# Fitting a nanobody to an ABM domain

A methionine on a target helix, its greasy side chain flanked by glutamines, marks the site studied here. The target is an ABM domain-containing protein from Rhodobacterales, and the binder is a nanobody. All structures and verdicts on binding that follow come from computation, not experiment.

Target sequence: MTKPVTVAEIVTFRLADGADETAFISAAAAVEDKLQSSGQMLARTLSRTEDGLWTDHVIWRSQEAASAAAQEVMQSPVCAPFLALIDNDSVAMSHGAIARRMD

Starting nanobody: QVQLAESGGGLVQPGGSLRLSCSASGGFDKIYNMGWYRQAPGKQRELVASITLISGSGTNYADSVKGRFTISRDNVEKRVYLEMNNLKPEDTAVYYCNAIRRLKEYWGQGTQVTVSS

Backbone model:
């Protein structure tokens, strides 16, 4: 029997050539609105370095929740604009059990 | 980039069992999630089961298969399996392997499962 452990999902990427940053932030917000309704997303921080490296850091209630959300993002039309603006070859992703968090 | 190959489908009587297998090639290191979907004639494709392939263990099942189907992974052979027990006519469908690598989704060609007397 396994208790759910909250999970940090960290995704880094660059935007596709010619992508509009304002459009990307709007698309990211639409994904957030879609996923937040399940109550499984505990926090999300979207940030960018000066040289254009983006980090999408999400805290999920469980690995199962993160996995279900990934499937929804791949298959929901609401999320397609977000995916289209990311240079997929630049994507790096990791998941880790949260050992400590301060709000 | 990711190529998925399914096997293990076939014809089986109600109450029987089958084991589906899916191998992934071309970038297994970055596959976040793999799973099985099914599509019966005239119906939409639906999730059957999925499993996380990165750190931690996470599985998801459709309510209709909980307790009868089990998804598992072989880390060495880079495969996932679907053990299908107590099969019912309603389980008849083409079963598709699915993978999410980075932020892209990949599909196998499908394998037919038929549950009929």
């Amino acid at each position: 029997m396994t208790k759910p452990v909250t999970v940090a999902e960290i995704v880094t990427f660059r935007l596709a050539d010619g992508a509009d940053e304002t459009a990307f932030i709007s698309a990211a917000a639409a994904v957030e609105d879609k996923l937040q309704s399940s109550g499984q997303m505990l926090a999300r921080t979207l940030s960018r370095t000066e040289d254009g490296l983006w980090t999408d850091h999400v805290i999920w209630r469980s690995q199962e929740a993160a996995s279900a959300a990934a499937q929804e993002v791949m298959q929901s039309p609401v999320c397609a604009p977000f995916l289209a603006l990311i240079d997929n070859d630049s994507v790096a992703m990791s998941h880790g059990a949260i050992a400590r968090r301060m709000d | 980039q990711v190529q998925l190959a399914e096997s293990g489908g076939g014809l089986v009587q109600p109450g029987g069992s089958l084991r589906l297998s899916c191998s992934a090639s071309g970038g297994f290191d970055k596959i976040y999630n793999m799973g099985w979907y099914r599509q019966a004639p005239g119906k939409q494709r639906e999730l059957v089961a999925s499993i996380t392939l990165i750190s931690g263990s996470g599985t998801n099942y459709a309510d209709s298969v909980k307790g009868r189907f089990t998804i598992s992974r072989d880390n060495v052979e880079k495969r996932v399996y679907l053990e299908m027990n107590n099969l019912k006519p309603e389980d008849t469908a083409v079963y598709y392997c699915n993978a999410i690598r980075r932020l892209k989704e990949y599909w196998g060609q499908g394998t037919q499962v038929t549950v009929s007397s």

Residues are numbered sequentially along each chain, without an antibody numbering scheme. That methionine is target Met74, on a helical face with Gln63, Ser67, Gln71 and Gln75. The site extends to strand residues Met93 and His95 and to the stretch from Ile86 to Val91. Each variant adds mutations to the incumbent, the best nanobody so far, and is compared with it.

## Along the glutamine-rich helix

The first variant, T52N with K104R, is predicted to bind better. In the binder's CDR2, Thr52 lies against target Gln63 and hydrogen-bonds to Ser67. Asn52 instead hydrogen-bonds to Gln63 and His95, as suits an amide that can both donate and accept. In CDR3, Arg104 rests on target Asn88 just as lysine does. The new polar contacts may contribute, though neither mutation is tested alone. This pair enters the incumbent.

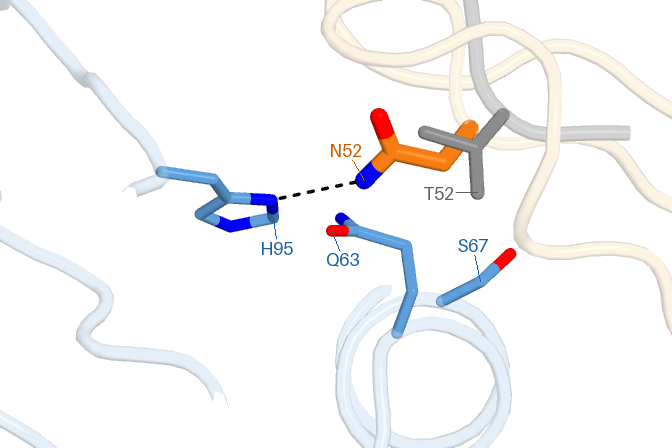
T52N with target Gln63, Ser67 and His95; close-ups show the old side chain in gray, the new in orange and target residues in blue. Each close-up shows one of several predicted models, with close polar atoms joined by dashes; the text follows the consensus of the predictions, so the two can differ.

Adding N33L and E105L brings a predicted gain. CDR1 residue 33 trades a hydrogen bond to target Ser67 for nonpolar contact with it. In CDR3, Glu105 touches target Met74 and hydrogen-bonds to Gln75, whereas Leu105 packs against both. Leucine plausibly covers this helix without the cost of stripping water from a polar group. Both leucines are kept, although binder Asn52 loses its bond to His95.

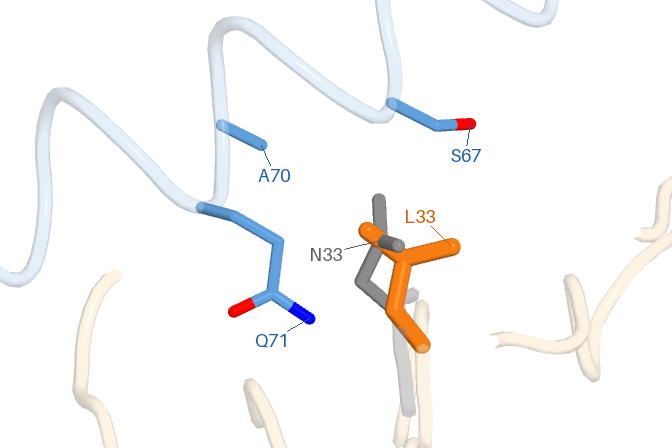
N33L beside target Ser67, Ala70 and Gln71.

With the CDR3 mutations I100S and R101N, predicted affinity falls. Ile100 spans target Ala70, Gln71 and Met74, but serine reaches only Met74. Residue 101 goes from grazing target Asn88 to lying against Met93. The pose also shifts, and binder Tyr37 loses its hydrogen bonds to Gln71 and Gln75. Thinner hydrophobic cover on the helix is a likely cause. The incumbent stands.

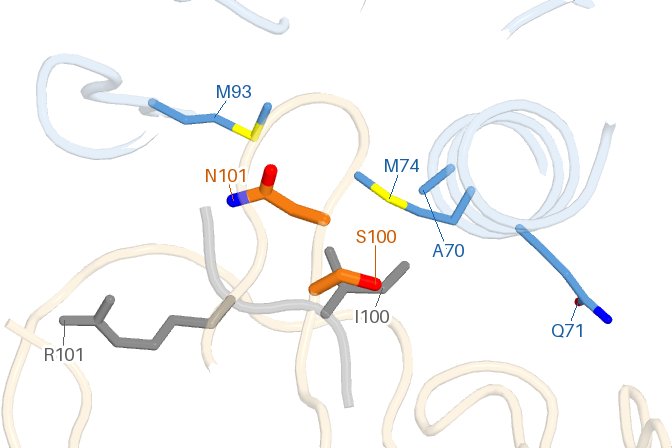
I100S and R101N with target Ala70, Gln71, Met74 and Met93.

L33S with L105Y is predicted to bind far worse. Ser33 gives up packing on target Ser67 for a hydrogen bond to Gln71, while binder Asn98 loses its own bond to that glutamine. Tyr105 still meets Met74 but no longer Gln75. A small hydroxyl and a flat ring may both fit the helix less closely than the leucines, which stay.

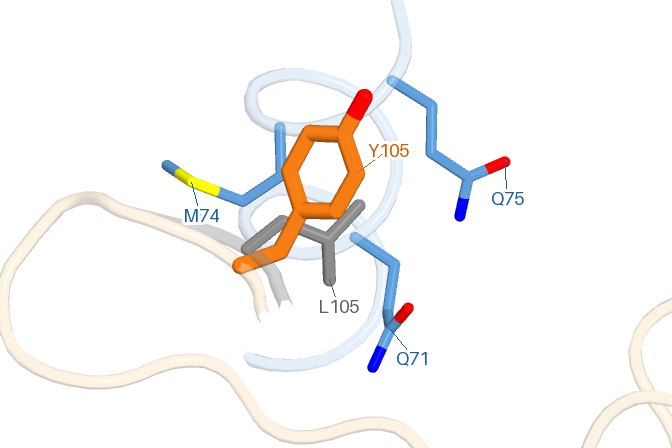
L105Y near target Gln71, Met74 and Gln75.

## CDR3 and the stretch around target Asn88

N98H and L103T together are expected to hurt. In CDR3, His98 preserves the asparagine's hydrogen bond to target Gln71 and adds packing. Leu103 sits among target Met74, Ile86 and Val91, with its backbone bonded to Asn88. Thr103 exchanges Ile86 for Leu83 and adds a side-chain bond to Asn88. The contacts do not clearly explain the loss, though threonine offers this greasy patch less nonpolar surface. Neither mutation is kept.

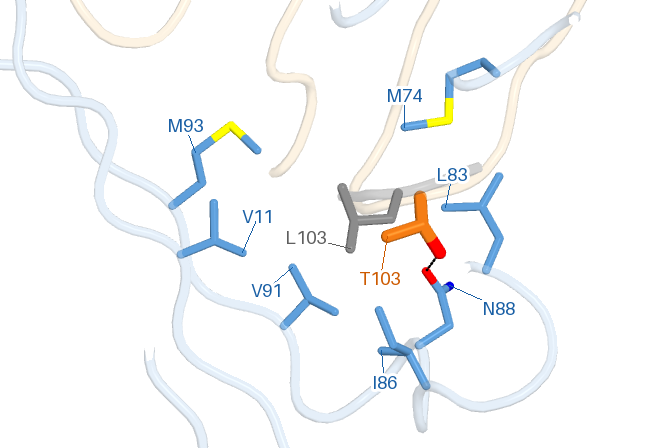
L103T among target Met74, Leu83, Ile86, Asn88 and Val91.

The next variant combines Y32M and R102Y, and is predicted to diminish binding sharply. In the incumbent, CDR1's Tyr32 hydrogen-bonds to target Gln63 and His95 and packs against Ala70, Met93 and His95. CDR3's Arg102 lies along target Asn88, Asp89 and Val91, bonding to the backbone there. The variant has no reliable modelled placement, so its contacts are unknown. It is dropped, and disturbing both anchors at once leaves the blame undivided.

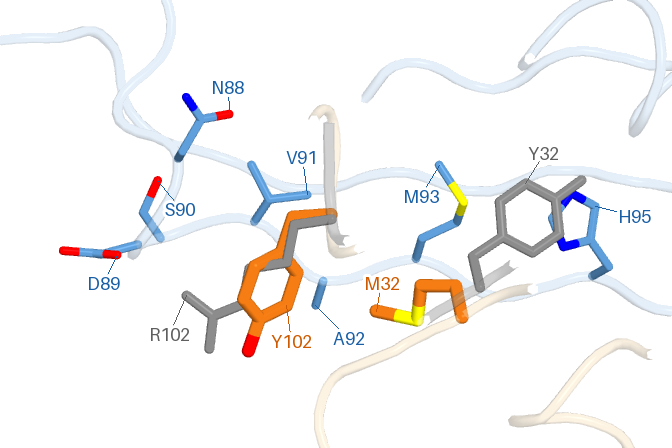
Y32M and R102Y with target Asn88, Asp89, Val91, Met93 and His95.

Pairing R102Y with L103N also gives a large predicted loss. Tyr102 abandons the arginine's backbone bonds and settles among target Val11, Phe13, Phe82, Ile86, Val91 and Met93. Asn103 leaves Met74 and Val91 and bonds to the backbone of target Leu83 and Ile86. This reverses the loop's arrangement of a polar residue followed by a greasy one, and the new contacts apparently do not repay the old. The incumbent is unchanged.

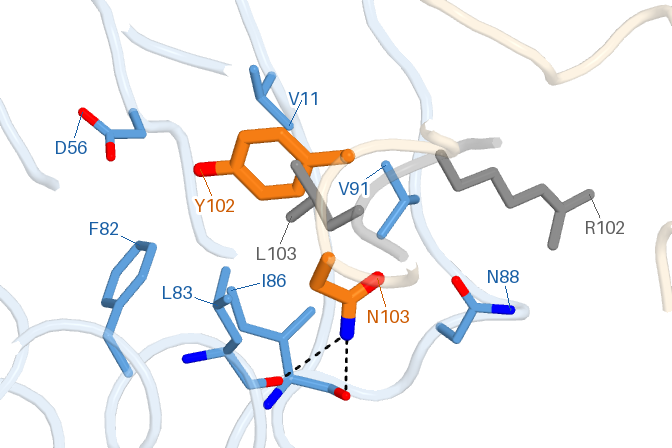
R102Y and L103N with target Val11, Phe82, Leu83, Ile86, Asn88 and Val91.

## CDR2 beside target Gln63

F28I with G58S is predicted to boost binding. CDR1 residue 28 makes no persistent target contact as either phenylalanine or isoleucine. In CDR2, Gly58 likewise has none, but Ser58 nestles against target Gln63. Nearby, framework Asn60 gains a hydrogen bond to the backbone of target Glu64. Serine may fill a small gap and steady the loop, though an indirect effect of Ile28 is possible. Both are carried forward.

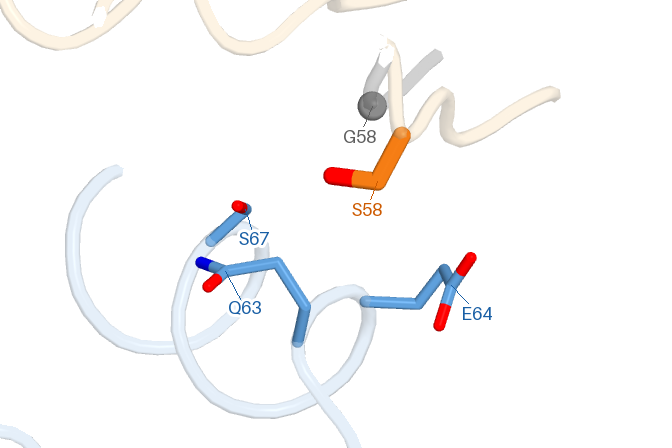
G58S beside target Gln63, Glu64 and Ser67.

## CDR3 at target Gln71 and Asp89

Predicted affinity falls with N98G and R102N. Glycine has no side chain to maintain Asn98's hydrogen bond to target Gln71. Arg102, which in this incumbent forms a salt bridge with target Asp89, gives way to a short amide that touches Val91 and bonds to the Asn88 backbone. Binder Tyr32 also loses its bond to His95. Shorter reach at either mutated position could be responsible, and the variant is set aside.

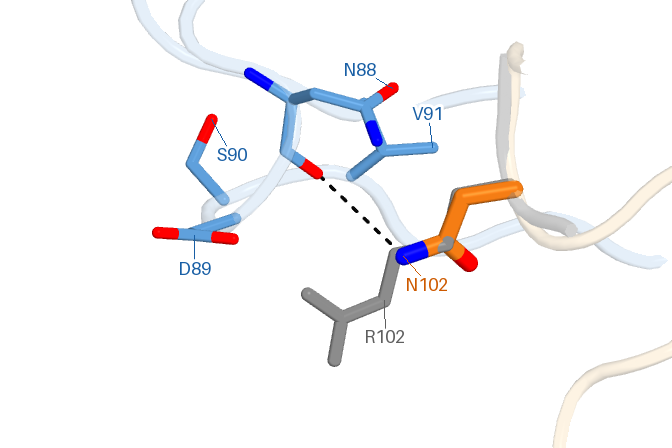
R102N with target Asn88, Asp89 and Val91.

N98D plus L103F is predicted to bind worse. Asp98 still hydrogen-bonds to target Gln71, but brings a charge to a neutral partner. Phe103 retains the leucine's contacts and adds target Val11, Leu83 and Met93, while binder Trp107 comes off Gln75. Broader contact is therefore no guarantee: the ring may crowd the patch, or the carboxylate may be costly to bury. Asn98 and Leu103 remain.

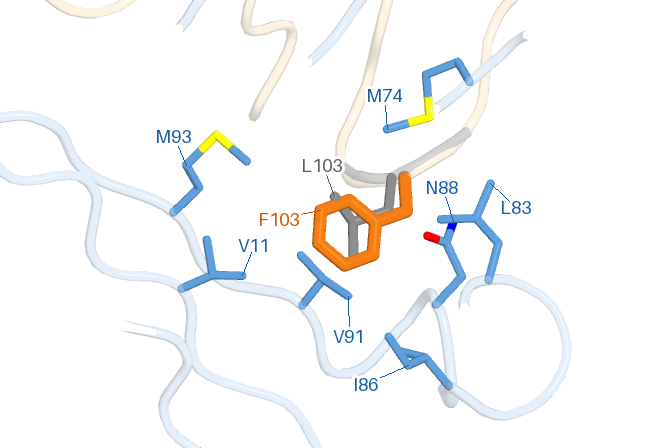
L103F among target Val11, Met74, Leu83, Ile86, Val91 and Met93.

D29S with R102K leaves predicted binding about the same. CDR1 residue 29 has no lasting target contact in either form. Lys102 loses the salt bridge, yet still packs on target Asn88 and Val91 and bonds to the Asp89 backbone. This suggests that a long side chain able to donate to the backbone matters more than the ion pair. With no clear gain, the incumbent holds.

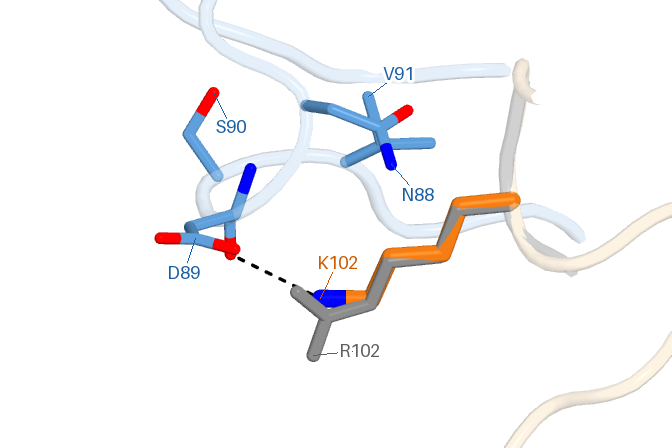
R102K alongside target Asn88, Asp89 and Val91.

## The rim around target Gln63 and His95

S55D and R101H are expected to help. In CDR2, Ser55 only brushes target Gln63 and His95, and Asp55 only brushes Gln63. Residue 101 stays at the fringe of target Asn88, and binder Tyr32 loses contact with Ala70. These contacts do not explain the gain; both mutations make the nanobody less positive, but any role for charge is conjecture. The variant becomes the incumbent.

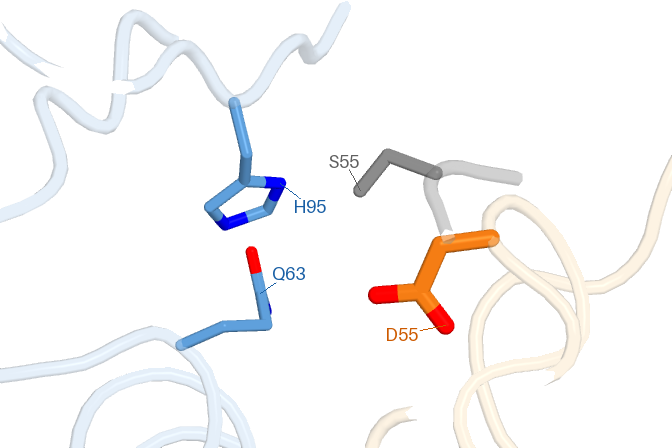
S55D near target Gln63 and His95.

For Y32W with S58L, the result is a steep predicted loss. Trp32 packs on target Ser67 and Ala70 as well as Met93 and His95, but lacks the tyrosine's hydrogen bonds to Gln63 and His95. Leu58 touches Gln63 as serine does. The missing hydroxyl is a plausible cause, as is extra bulk at 58. Neither change is retained.

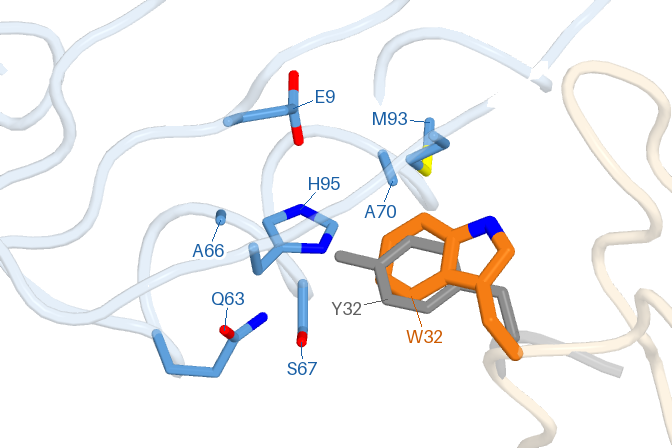
Y32W with target Gln63, Ser67, Ala70, Met93 and His95.

The CDR2 mutations D55H and S58N are predicted to bind far worse than the incumbent. His55 reaches target His95, which aspartate does not, and Asn58 stays against Gln63. However, binder Asn60 loses both its packing and its backbone hydrogen bond at target Glu64. Larger side chains may lever this edge away from the helix, so the incumbent keeps Asp55 and Ser58.

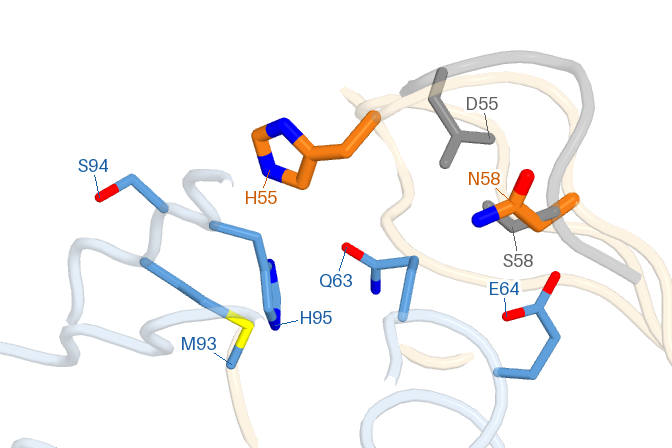
S58N and D55H with target Gln63, Glu64 and His95.

## The helical face and its flanks

When G35I accompanies R102K, predicted affinity falls a long way. Gly35, at the end of CDR1, has no regular target contact, whereas isoleucine presses on target Gln71. Binder Asn98 loses its bond to Gln71, and binder Ser58 and Asn60 lose contacts further along the helix. Lys102 again keeps the backbone bond without the salt bridge. Since lysine was tolerated alongside D29S, crowding by Ile35 is the likelier cause. The pair is discarded.

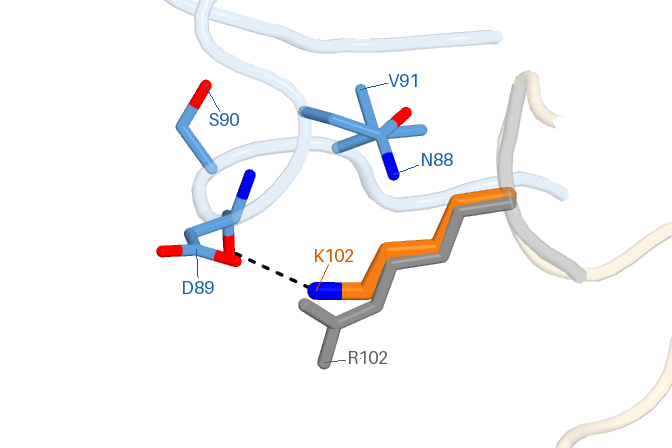
R102K beside target Asn88, Asp89 and Val91.

S58K with R102G is predicted to diminish binding greatly. Lys58 fails to hold the serine's contact with target Gln63. Gly102 merely skims the target, without the arginine's packing or bonds to Asp89. Binder Tyr32 also loses its bond to Gln63, and Asn60 its bond to Glu64. Both flanks of the interface appear to loosen, and the incumbent stays.

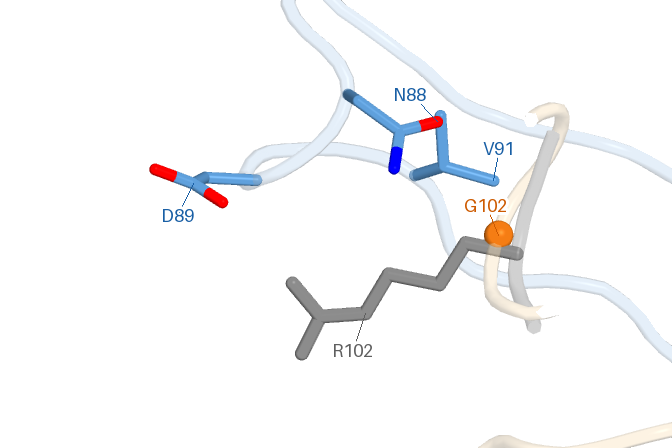
R102G with target Asn88, Asp89 and Val91.

Y32N combined with R102K is expected to hurt badly. No dependable pose emerges, so new contacts cannot be assigned. Asparagine is polar, but lacks the ring that Tyr32 lays against target Met93 and His95. Given the earlier tolerance of Lys102, suspicion falls mainly on position 32. The variant is not adopted.

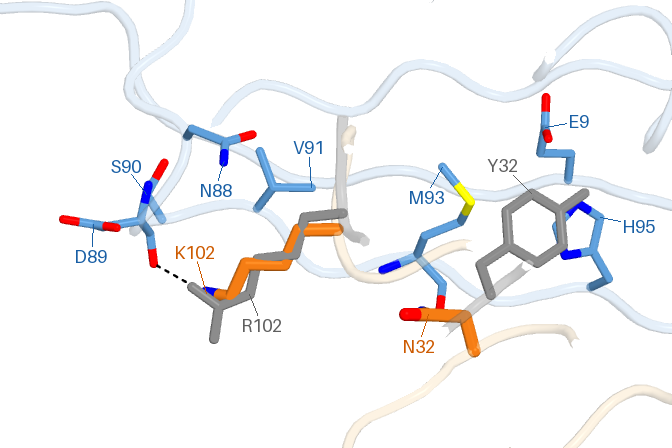
R102K and Y32N with target Asn88, Asp89, Val91, Met93 and His95.

Y32S with N98L likewise brings a large predicted loss. It removes both the tyrosine ring at target Met93 and His95 and the amide that bonds to Gln71. Serine has a hydroxyl but little reach, and leucine's side chain cannot hydrogen-bond. The modelled placement is again too uncertain to interpret, and the incumbent is retained.

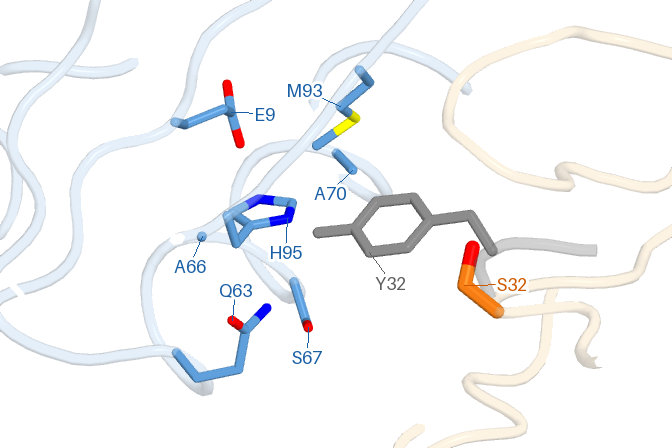
Y32S with target Gln63, Ser67, Ala70, Met93 and His95.

## What the target wants

The best design carries F28I, N33L, T52N, S55D, G58S, R101H, K104R and E105L. It has a confidently modelled interface and is predicted to bind far better than the starting nanobody.

Final nanobody: QVQLAESGGGLVQPGGSLRLSCSASGGIDKIYLMGWYRQAPGKQRELVASINLIDGSSTNYADSVKGRFTISRDNVEKRVYLEMNNLKPEDTAVYYCNAIHRLRLYWGQGTQVTVSS

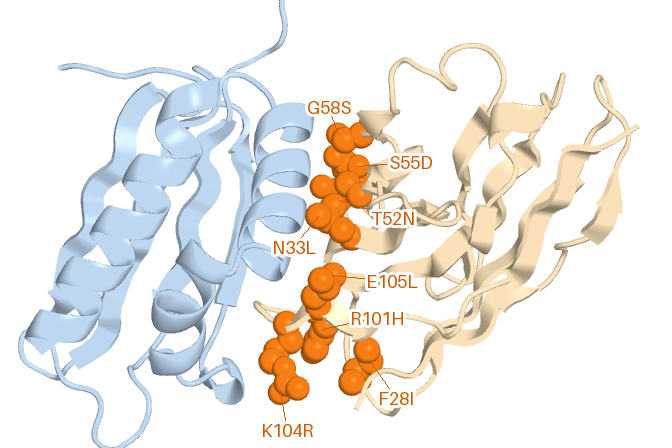
The whole final complex, with the target pale blue, the binder pale orange and side chains that differ from the start as orange spheres.

Because mutations come in pairs, preferences at single positions are inferences. The predictions favor aliphatic cover around target Met74, supplied by binder Ile100, Leu103 and Leu105, with Leu103 extending to Leu83, Ile86 and Val91. Binder Leu33 adds nonpolar contact at Ser67. The helix's glutamines take neutral polar partners: binder Asn98 at Gln71, and Tyr37 at Gln71 and Gln75.

On one flank, the predictions favor binder Tyr32, whose ring meets target Met93 and His95 while it hydrogen-bonds to Gln63 and His95. Every variant replacing it has a large predicted loss. On the other, they favor a long basic residue at 102, arginine or apparently lysine, that can reach the backbone of target Asp89. A small serine at 58 suits Gln63, with binder Asn60 bonded to the Glu64 backbone.

The predictions argue against bulk at binder positions 35 and 58, aromatic rings at 102, 103 and 105, short side chains at 102, and polar replacements for the aliphatic residues around target Met74. An added contact is a poor trade when it displaces those already holding the nanobody to the helix.